Scientist: The target is a CBS domain containing protein, with this sequence: MSRYQYVRDIMAKPVLTTTPDTALNVALGTMLQKRIHRLPVVDSSNPNKVVGIVTERNLRLAADSPFLEESAQEVLEHLAKHKVGEIMRSSVTTVTEDASIVEAAKMMRVSNVGGVPVLDKQGQLVGIITRTDMIDHLIRVLEPLDEGQRE

The starting minibinder is: SRRRRALLFILVALANLADQLVGAKSPSEIRSIVRDIEQFRDQFRELMREVEDDDDPDDEDALSEAQKEDLKEDYRDVLRRIRRNVREARRRQ

The predicted pose of the binder on its target:
Amino acid sequence: MSRYQYVRDIMAKPVLTTTPDTALNVALGTMLQKRIHRLPVVDSSNPNKVVGIVTERNLRLAADSPFLEESAQEVLEHLAKHKVGEIMRSSVTTVTEDASIVEAAKMMRVSNVGGVPVLDKQGQLVGIITRTDMIDHLIRVLEPLDEGQRE
Amino acid sequence: SRRRRALLFILVALANLADQLVGAKSPSEIRSIVRDIEQFRDQFRELMREVEDDDDPDDEDALSEAQKEDLKEDYRDVLRRIRRNVREARRRQ
């Protein structure tokens, strides 16, 4: 079998996570420092149990106030007073590591999400697979076929 | 305005990175944070230039002159804090 058949073959690991009790400015800092756009949210008592997902878009919306003429520092201080659990999506689309890459791609398209946590058979978090991972996989598969077409 | 919200979020990201400099513990960590700052600064400049160039009265995303000036002032303030924090972080090394 091809080694690029299952989600586990292309997913990102180890996966960086956050908790519902994490301040929003800290979650933003993690996304900025690690250059990622989403974090699975895991239970504070069980770091393998996914309870939500928080995205850069969620943080942008939390930072936006139509009634405030605030500086960036004031917005950042506002984010520090609020927690991931207040804005995360609790209904999380996931896939298993044994799912096919095609199955994961269809799930992401149907659910209109840019990335999904990957679980093992016990329901424990083992990775994340993103739209970028799908694109990188497509490039890997197709790039050898394109090399003969150069001008 | 989507452009206003994008510009403000870039400034919030820069402010967050400025705060990360306060806690930076190594020259390599400082360099990484500075590299990220430079990328967001470049994004701010590019988007602000597009905003400055947009005088289309039908563009729902256009910013008023007051909004533009507020964003520029905030940008200058954030950059001043970054410069101070870079100097202080480097001195600790």
């Amino acid at each position: 079998m091809s080694r690029y058949q299952y989600v586990r073959d292309i997913m990102a690991k180890p996966v960086l996570t956050t908790t519902p009790d994490t301040a929003l400015n800290v979650a933003l800092g993690t996304m900025l420092q690690k250059r990622i756009h989403r974090l699975p949210v895991v239970d504070s008592s069980n770091p393998n149990k996914v309870v939500g997902i928080v995205t850069e878009r969620n943080l942008r919306l939390a930072a936006d106030s139509p009634f405030l003429e605030e500086s960036a520092q004031e917005v950042l201080e506002h984010l520090a007073k609020h927690k991931v659990g207040e804005i995360m999506r609790s209904s999380v689309t996931t896939v298993t590591e044994d799912a096919s890459i095609v199955e994961a791609a269809k799930m992401m398209r149907v659910s209109n999400v840019g990335g999904v946590p990957v679980l093992d058979k016990q329901g424990q978090l083992v990775g994340i697979i993103t739209r970028t991972d799908m694109i990188d996989h497509l490039i890997r598969v197709l790039e050898p076929l394109d090399e003969g077409q150069r001008e | 305005s989507r452009r206003r919200r994008a510009l403000l979020f870039i400034l919030v990201a820069l402010a967050n990175l400025a705060d990360q400099l306060v806690g930076a513990k190594s020259p390599s960590e400082i360099r990484s944070i500075v590299r990220d700052i430079e990328q967001f600064r470049d994004q701010f400049r590019e988007l602000m230039r597009e905003v400055e160039d947009d005088d289309d009265p039908d563009d729902e995303d256009a910013l008023s002159e007051a909004q533009k000036e507020d964003l520029k002032e905030d940008y200058r303030d954030v950059l001043r804090r970054i410069r101070r924090n870079v100097r202080e972080a480097r001195r600790r090394q």

Colleague: All the structures and binding effects here come from computation rather than measurement.

Scientist: The first trial swaps the binder's phenylalanine 9 to lysine, asparagine 16 to tyrosine, aspartate 19 to glutamine and glutamine 39 to tyrosine. What happens?

Colleague: Computed binding is about level, so the starting design remains the current lead. On the binder's first helix, Lys9 trades packing against target Leu28, Glu56, Arg60 and Ala63 for a Glu56 salt bridge and contact with Leu32. Tyr16 reaches target Gly29 and Gln33 but loses a hydrogen bond to Asn25's backbone, while Tyr39 meets target Arg35. Gains and losses may cancel.

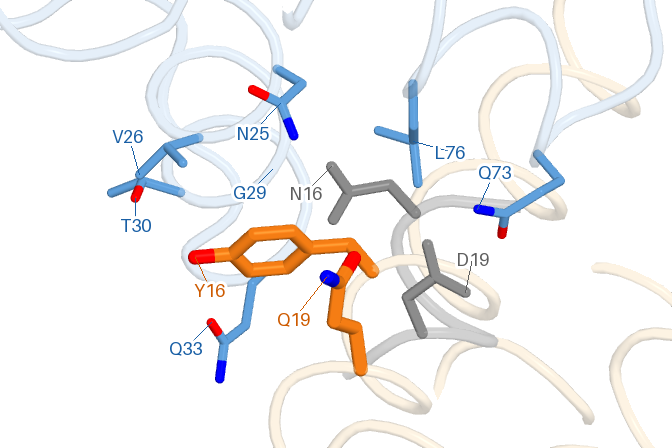
Asparagine 16 to tyrosine and aspartate 19 to glutamine, old side chains gray and new orange, with target residues including Asn25, Gly29 and Gln33 in blue. Dashes in these pictures mark polar contacts in a single prediction; some don't hold up in repeat predictions, and the text doesn't count them.

Scientist: What about leucine 17 to tyrosine alone?

Colleague: That is predicted to improve binding, and it is kept. Tyr17 still rests against target Leu32 and adds a hydrogen bond to its backbone. Leucine's side chain cannot make that bond, which probably explains the gain.

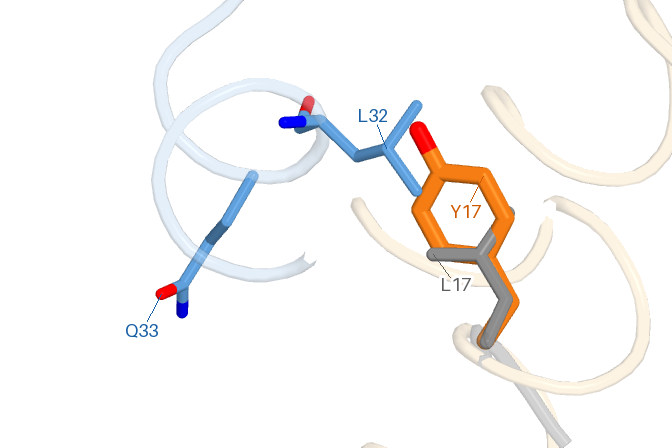
Leucine 17 to tyrosine, beside target Leu32 and Gln33.

Scientist: And aspartate 19 to leucine, arginine 35 to tryptophan and arginine 81 to leucine?

Colleague: Computed binding goes down sharply. Leu19 gains contact with target Leu76, but Trp35 only grazes the target's Arg35, and Leu81, on the third helix, gives up a hydrogen bond to target Gln73. Binder Leu8 and Asn16 also lose packing. The added hydrophobic contact apparently cannot compensate.

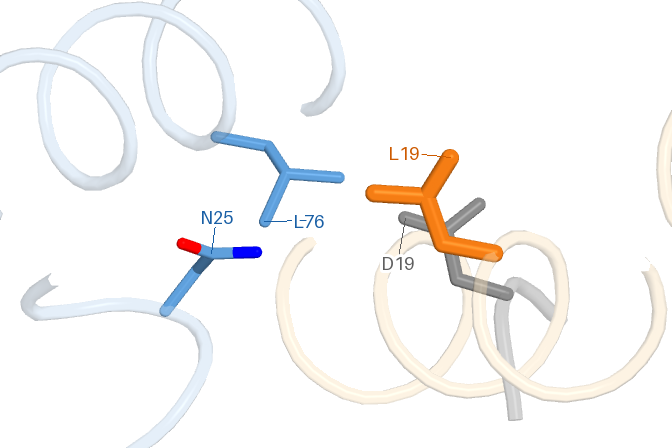
Aspartate 19 to leucine, near target Asn25 and Leu76.

Scientist: How do phenylalanine 9 to valine and alanine 13 to glutamate fare?

Colleague: They are predicted to impair binding greatly, leaving no reliable placement for the binder. In the current lead, Phe9 lies against target Arg60 and Ala13 against target Leu32. Valine may reach too little of that surface, and glutamate may repel the target's Glu56.

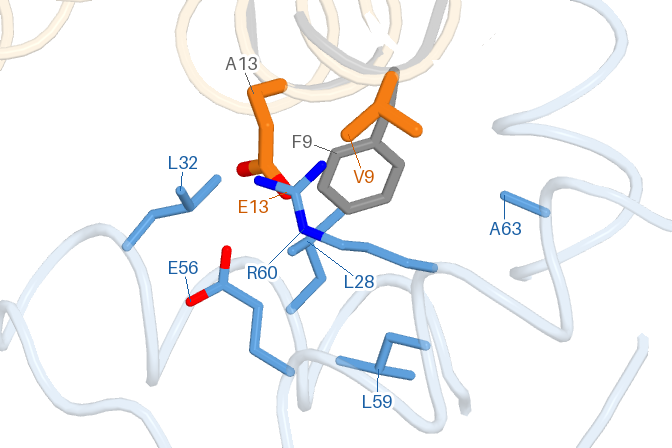
Phenylalanine 9 to valine and alanine 13 to glutamate, overlaid on the earlier pose near target Leu32, Glu56 and Arg60.

Scientist: Take arginine 5 to histidine, alanine 13 to phenylalanine, glutamate 29 to serine and aspartate 74 to phenylalanine.

Colleague: Computed binding goes far down, and the binder's position becomes uncertain. The swaps remove Arg5, which forms a salt bridge with target Asp64, and Asp74, which hydrogen-bonds to the backbone of target Ala72. Either loss could matter.

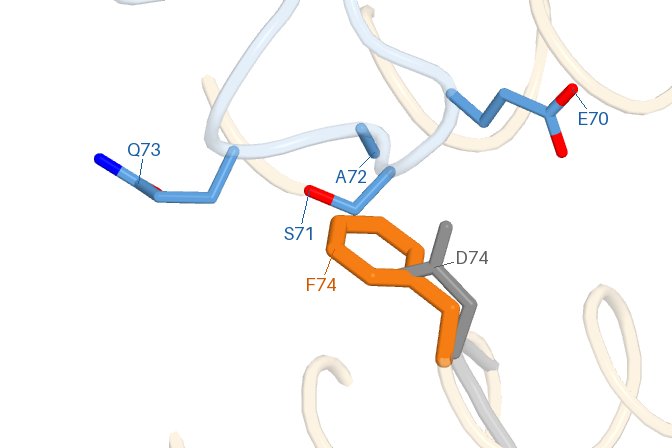
Aspartate 74 to phenylalanine, overlaid on the earlier pose near target Ser71 and Ala72.

Scientist: What if arginine 5 to histidine comes with leucine 11 to arginine, asparagine 16 to phenylalanine and glutamine 20 to aspartate?

Colleague: This is predicted to impair binding severely, with no trustworthy model of the complex. Besides risking Arg5's salt bridge, it removes the Asn16 amide that bonds to target Asn25. The new charges at the interface's edge may also be unwelcome.

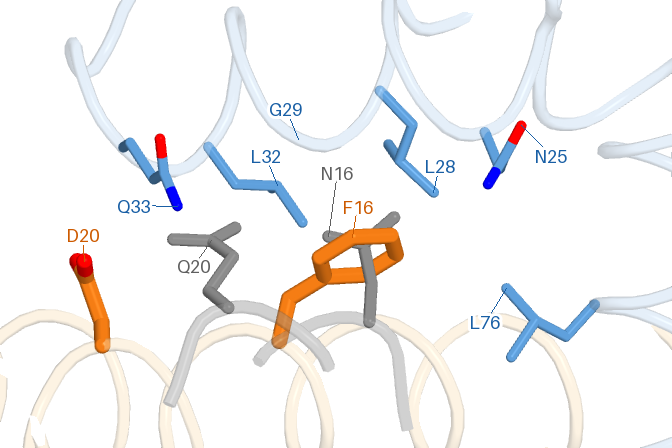
Asparagine 16 to phenylalanine and glutamine 20 to aspartate, near target Asn25, Leu32 and Gln33.

Scientist: How about aspartate 19 to alanine, arginine 35 to glutamine and aspartate 74 to alanine?

Colleague: Computed binding goes down steeply. Ala74 cannot keep aspartate's hydrogen bond to target Ala72. The binder shifts, with Val12 leaving target Ala72 and Val75, and Arg5 moving from target Asp64 toward the like-charged Arg60.

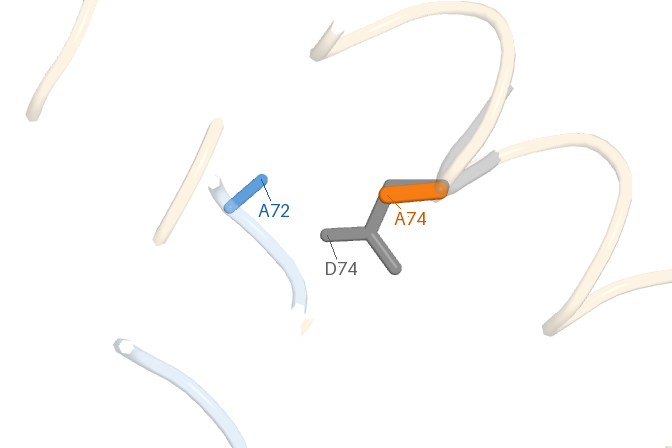
Aspartate 74 to alanine beside target Ala72, with the old binder overlaid on the new pose.

Scientist: And arginine 35 to glutamine by itself?

Colleague: Predicted binding hardly changes, and the current lead stays. Neither side chain at this second-helix position holds a steady target contact. That suggests the previous loss involves the aspartate swaps, more plausibly at Asp74, since Asp19 only brushes target Leu76.

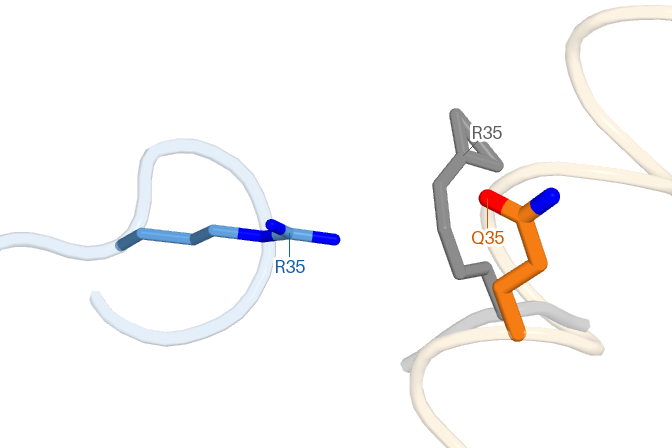
Binder arginine 35 to glutamine, near the target's Arg35.

Scientist: What comes of valine 12 to methionine, glutamine 20 to serine and phenylalanine 40 to valine?

Colleague: Together they are predicted to impair binding heavily, and no dependable arrangement emerges. Val12 normally fits against target Ala72 and Val75, where a longer methionine might crowd the interface. Shrinking Phe40 could also cost its packing against target Leu32.

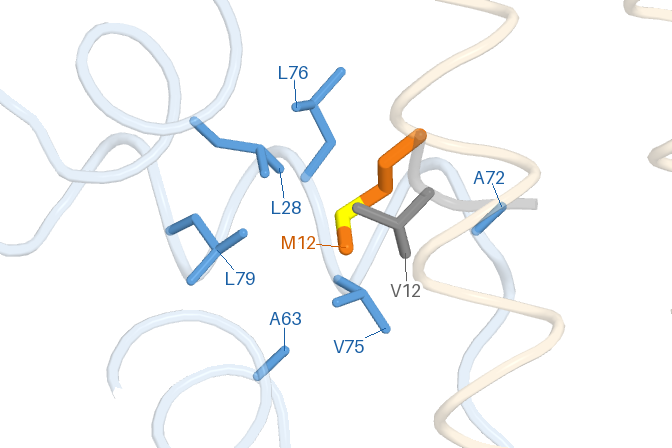
Valine 12 to methionine, near target Ala72, Val75 and Leu76.

Scientist: Next is phenylalanine 9 to tyrosine, alanine 13 to glycine and aspartate 74 to asparagine.

Colleague: Computed binding goes down a long way, with the docking unresolved. Glycine removes the methyl group that touches target Leu32 and may loosen the helix, while Asn74 removes a charge beside target Ala72. Tyrosine's part cannot be separated from those.

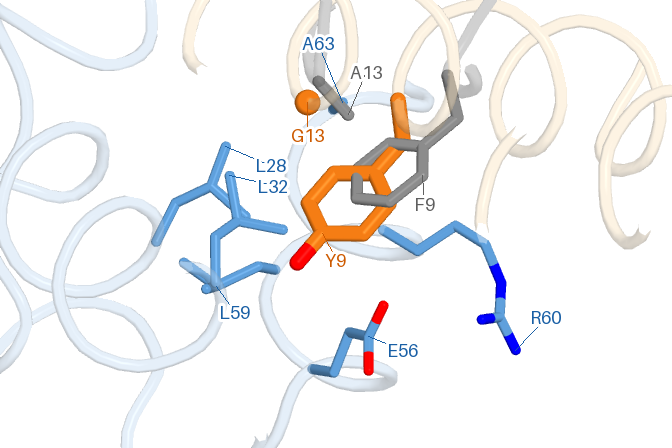
Phenylalanine 9 to tyrosine and alanine 13 to glycine, near target Leu32, Glu56 and Arg60.

Scientist: What about arginine 4 to leucine, phenylalanine 9 to tryptophan and alanine 13 to lysine?

Colleague: Computed binding goes up, and all three join Tyr17 in the current lead. Where Phe9 touched only target Arg60, Trp9 nestles among Leu28, Glu56, Leu59, Arg60, Ala63 and Leu79, its ring NH donating a hydrogen bond to Glu56. Lys13 keeps contact with target Leu32 and adds a salt bridge to Glu56. Both seem suited to a hydrophobic patch bordered by an acid, though neither is tested alone. Leu4 makes no steady contact.

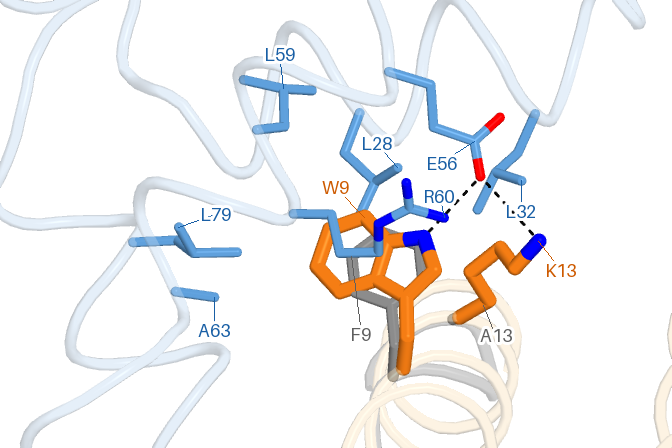
Phenylalanine 9 to tryptophan and alanine 13 to lysine, with target Leu28, Leu32, Glu56 and Arg60.

Scientist: Then leucine 11 to phenylalanine, asparagine 16 to tyrosine, tyrosine 17 to histidine and glutamine 20 to aspartate?

Colleague: That set is predicted to impair binding greatly. Tyr16 gains a hydrogen bond to target Gln33, but binder positions 16, 17 and 74 lose theirs to the target backbone at Asn25, Leu32 and Ala72. Since the first trial tolerates Tyr16, the combined losses are a likelier cause than that swap alone.

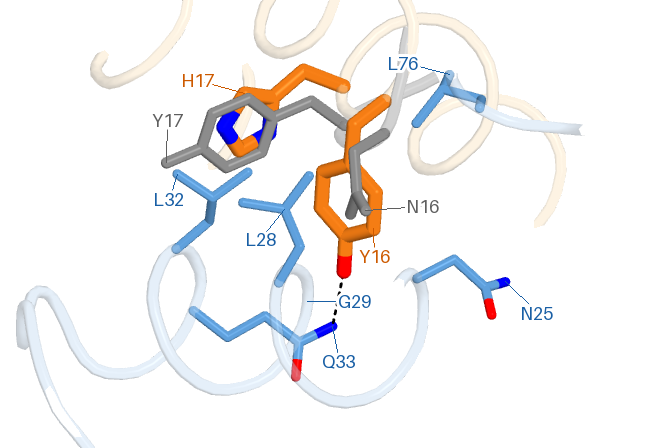
Asparagine 16 to tyrosine and tyrosine 17 to histidine, near target Asn25, Leu32 and Gln33.

Scientist: How do aspartate 19 to asparagine and aspartate 36 to serine do?

Colleague: Computed binding goes down drastically, and the binder cannot be placed with confidence. Asp36, on the second helix, pairs with target Arg35, and serine cannot replace that salt bridge. This looks more consequential than Asp19's glancing contact, although the swaps are not separated.

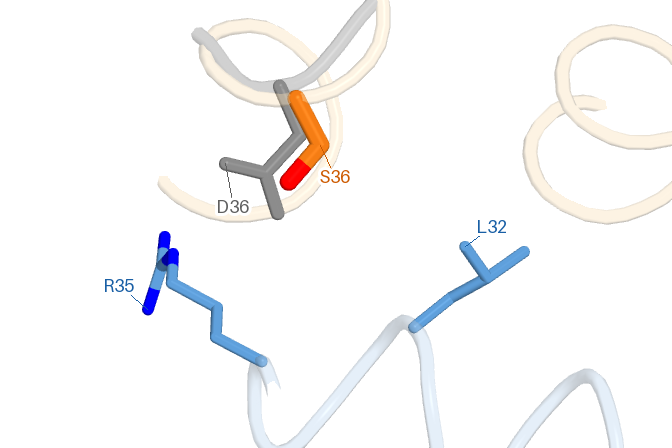
Aspartate 36 to serine, overlaid on the earlier pose near target Leu32 and Arg35.

Scientist: Consider tryptophan 9 to aspartate, lysine 13 to leucine and aspartate 74 to leucine.

Colleague: They are predicted to impair binding severely. The binder docks differently, with Asp9 pairing with target Arg60 and Leu74 lying against target Ala72, Gln73 and Leu76. Those contacts seem a poor exchange for tryptophan's broad packing and the polar bonds to target Glu56 and Ala72.

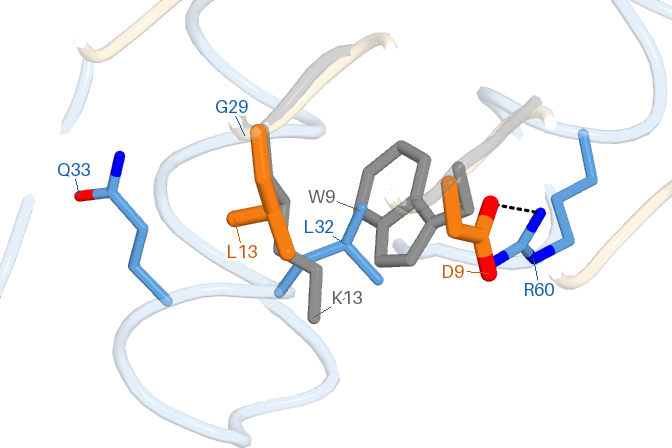
Tryptophan 9 to aspartate and lysine 13 to leucine near target Leu32, Gln33 and Arg60, with the old binder overlaid on the new pose.

Scientist: What happens with alanine 6 to serine and asparagine 16 to threonine?

Colleague: The pair is predicted to improve binding and carries forward. Ser6 hydrogen-bonds to target Arg60, where alanine had no steady contact. Thr16 keeps contact with target Leu32 but drops the Asn25 bond. Elsewhere, Gln20 gains a bond to target Gly29's backbone and Leu8 regains target Val75, while Tyr17 loses its hydrogen bond. The benefit may be spread across these adjustments.

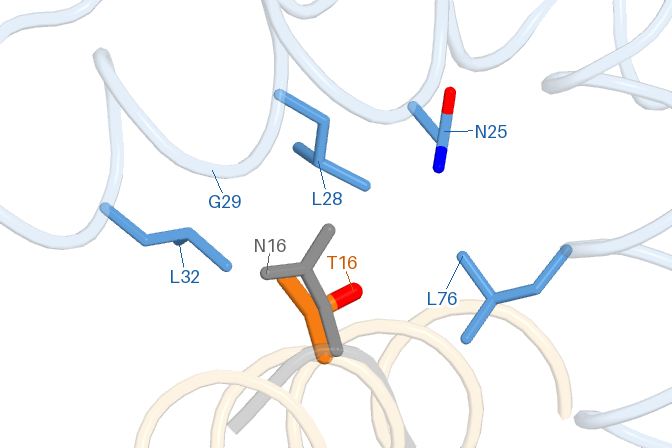
Asparagine 16 to threonine, near target Asn25, Leu28 and Leu32.

Scientist: And arginine 3 to tyrosine, alanine 15 to leucine, glutamine 20 to leucine and arginine 35 to tyrosine?

Colleague: Computed binding goes up, making this the current lead. Leu15 reaches target Ala72, Gln73 and Leu76, a surface alanine hardly met. Leu20 exchanges its hydrogen bond for packing against target Gly29 and Gln33, and binder Glu29 now bonds to that glutamine. Tyr35 removes a positive charge near the target's Arg35, while Tyr3 has no steady contact. Fuller packing and less repulsion plausibly both contribute.

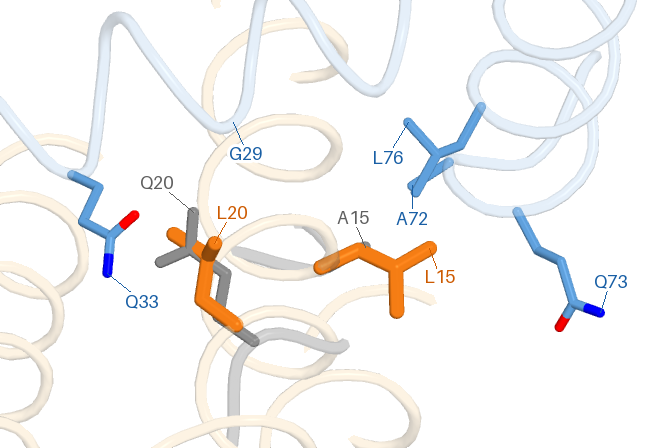
Alanine 15 to leucine and glutamine 20 to leucine, with target Gly29, Gln33, Ala72 and Leu76.

Scientist: How about serine 6 to valine, valine 12 to asparagine, lysine 13 to glutamine and arginine 81 to tyrosine?

Colleague: Computed binding goes far down, with no convincing complex. The swaps replace the binder's polar partners for target Arg60, Glu56 and Gln73, and put an amide where valine meets the nonpolar target Ala72 and Val75. Any of these could hurt.

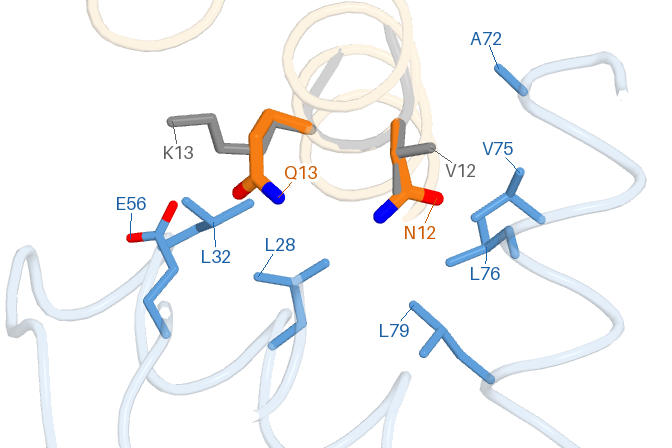
Valine 12 to asparagine and lysine 13 to glutamine, overlaid on the earlier pose near target Glu56, Ala72 and Val75.

Scientist: What of leucine 4 to arginine, threonine 16 to serine and arginine 41 to alanine?

Colleague: Predicted binding stays much the same, so they are not kept. Arg4 trades packing against target Leu68 for a hydrogen bond to Glu70's backbone. Ser16 only skims target Leu28 and Leu32, suggesting threonine's packing there is dispensable. Binder position 41 has no steady contact either way.

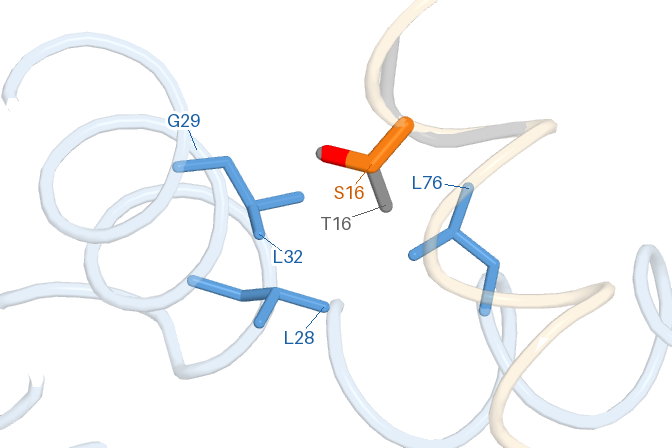
Threonine 16 to serine, near target Leu28 and Leu32.

Scientist: Which design is best overall?

Colleague: It is the one carrying Tyr3, Leu4, Ser6, Trp9, Lys13, Leu15, Thr16, Tyr17, Leu20 and Tyr35. Its predicted binding is far better than the starting design's, and its interface is confidently modelled. The sequence is: SRYLRSLLWILVKLLTYADLLVGAKSPSEIRSIVYDIEQFRDQFRELMREVEDDDDPDDEDALSEAQKEDLKEDYRDVLRRIRRNVREARRRQ

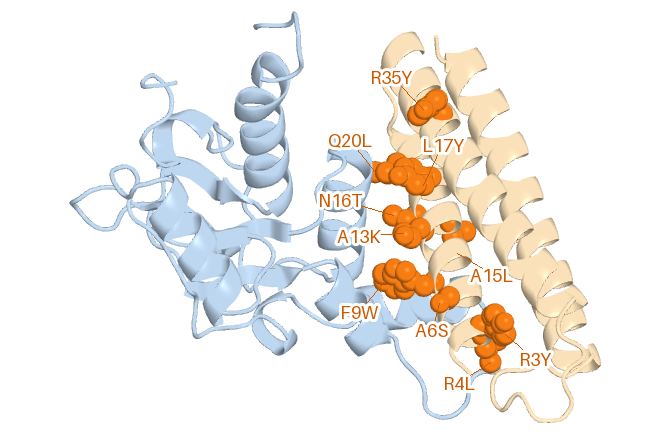
The whole final complex, target pale blue and binder pale orange, with side chains that differ from the start as orange spheres.

Scientist: So what does this target want from a binder?

Colleague: The predictions favor a first helix that mixes hydrophobic packing with matched polar groups. Trp9 fills the patch around target Leu28, Leu59 and Ala63, and both it and the positive Lys13 engage target Glu56. Aliphatic Leu8, Val12 and Leu15 cover target Ala72, Val75 and Leu76. A small residue at 16, tyrosine at 17 and leucine at 20 suit the target's Leu28 to Gln33 stretch, while Ser6 offers a hydroxyl to target Arg60.

On the other helices, they favor keeping Asp36 for target Arg35, Asp74 for target Ala72's backbone and Arg81 for target Gln73. They argue against removing those polar partners, putting acids at binder positions 9 or 13, or making position 12 longer or polar. Most of these preferences are inferred from grouped swaps, and only Tyr17 shows a predicted gain on its own.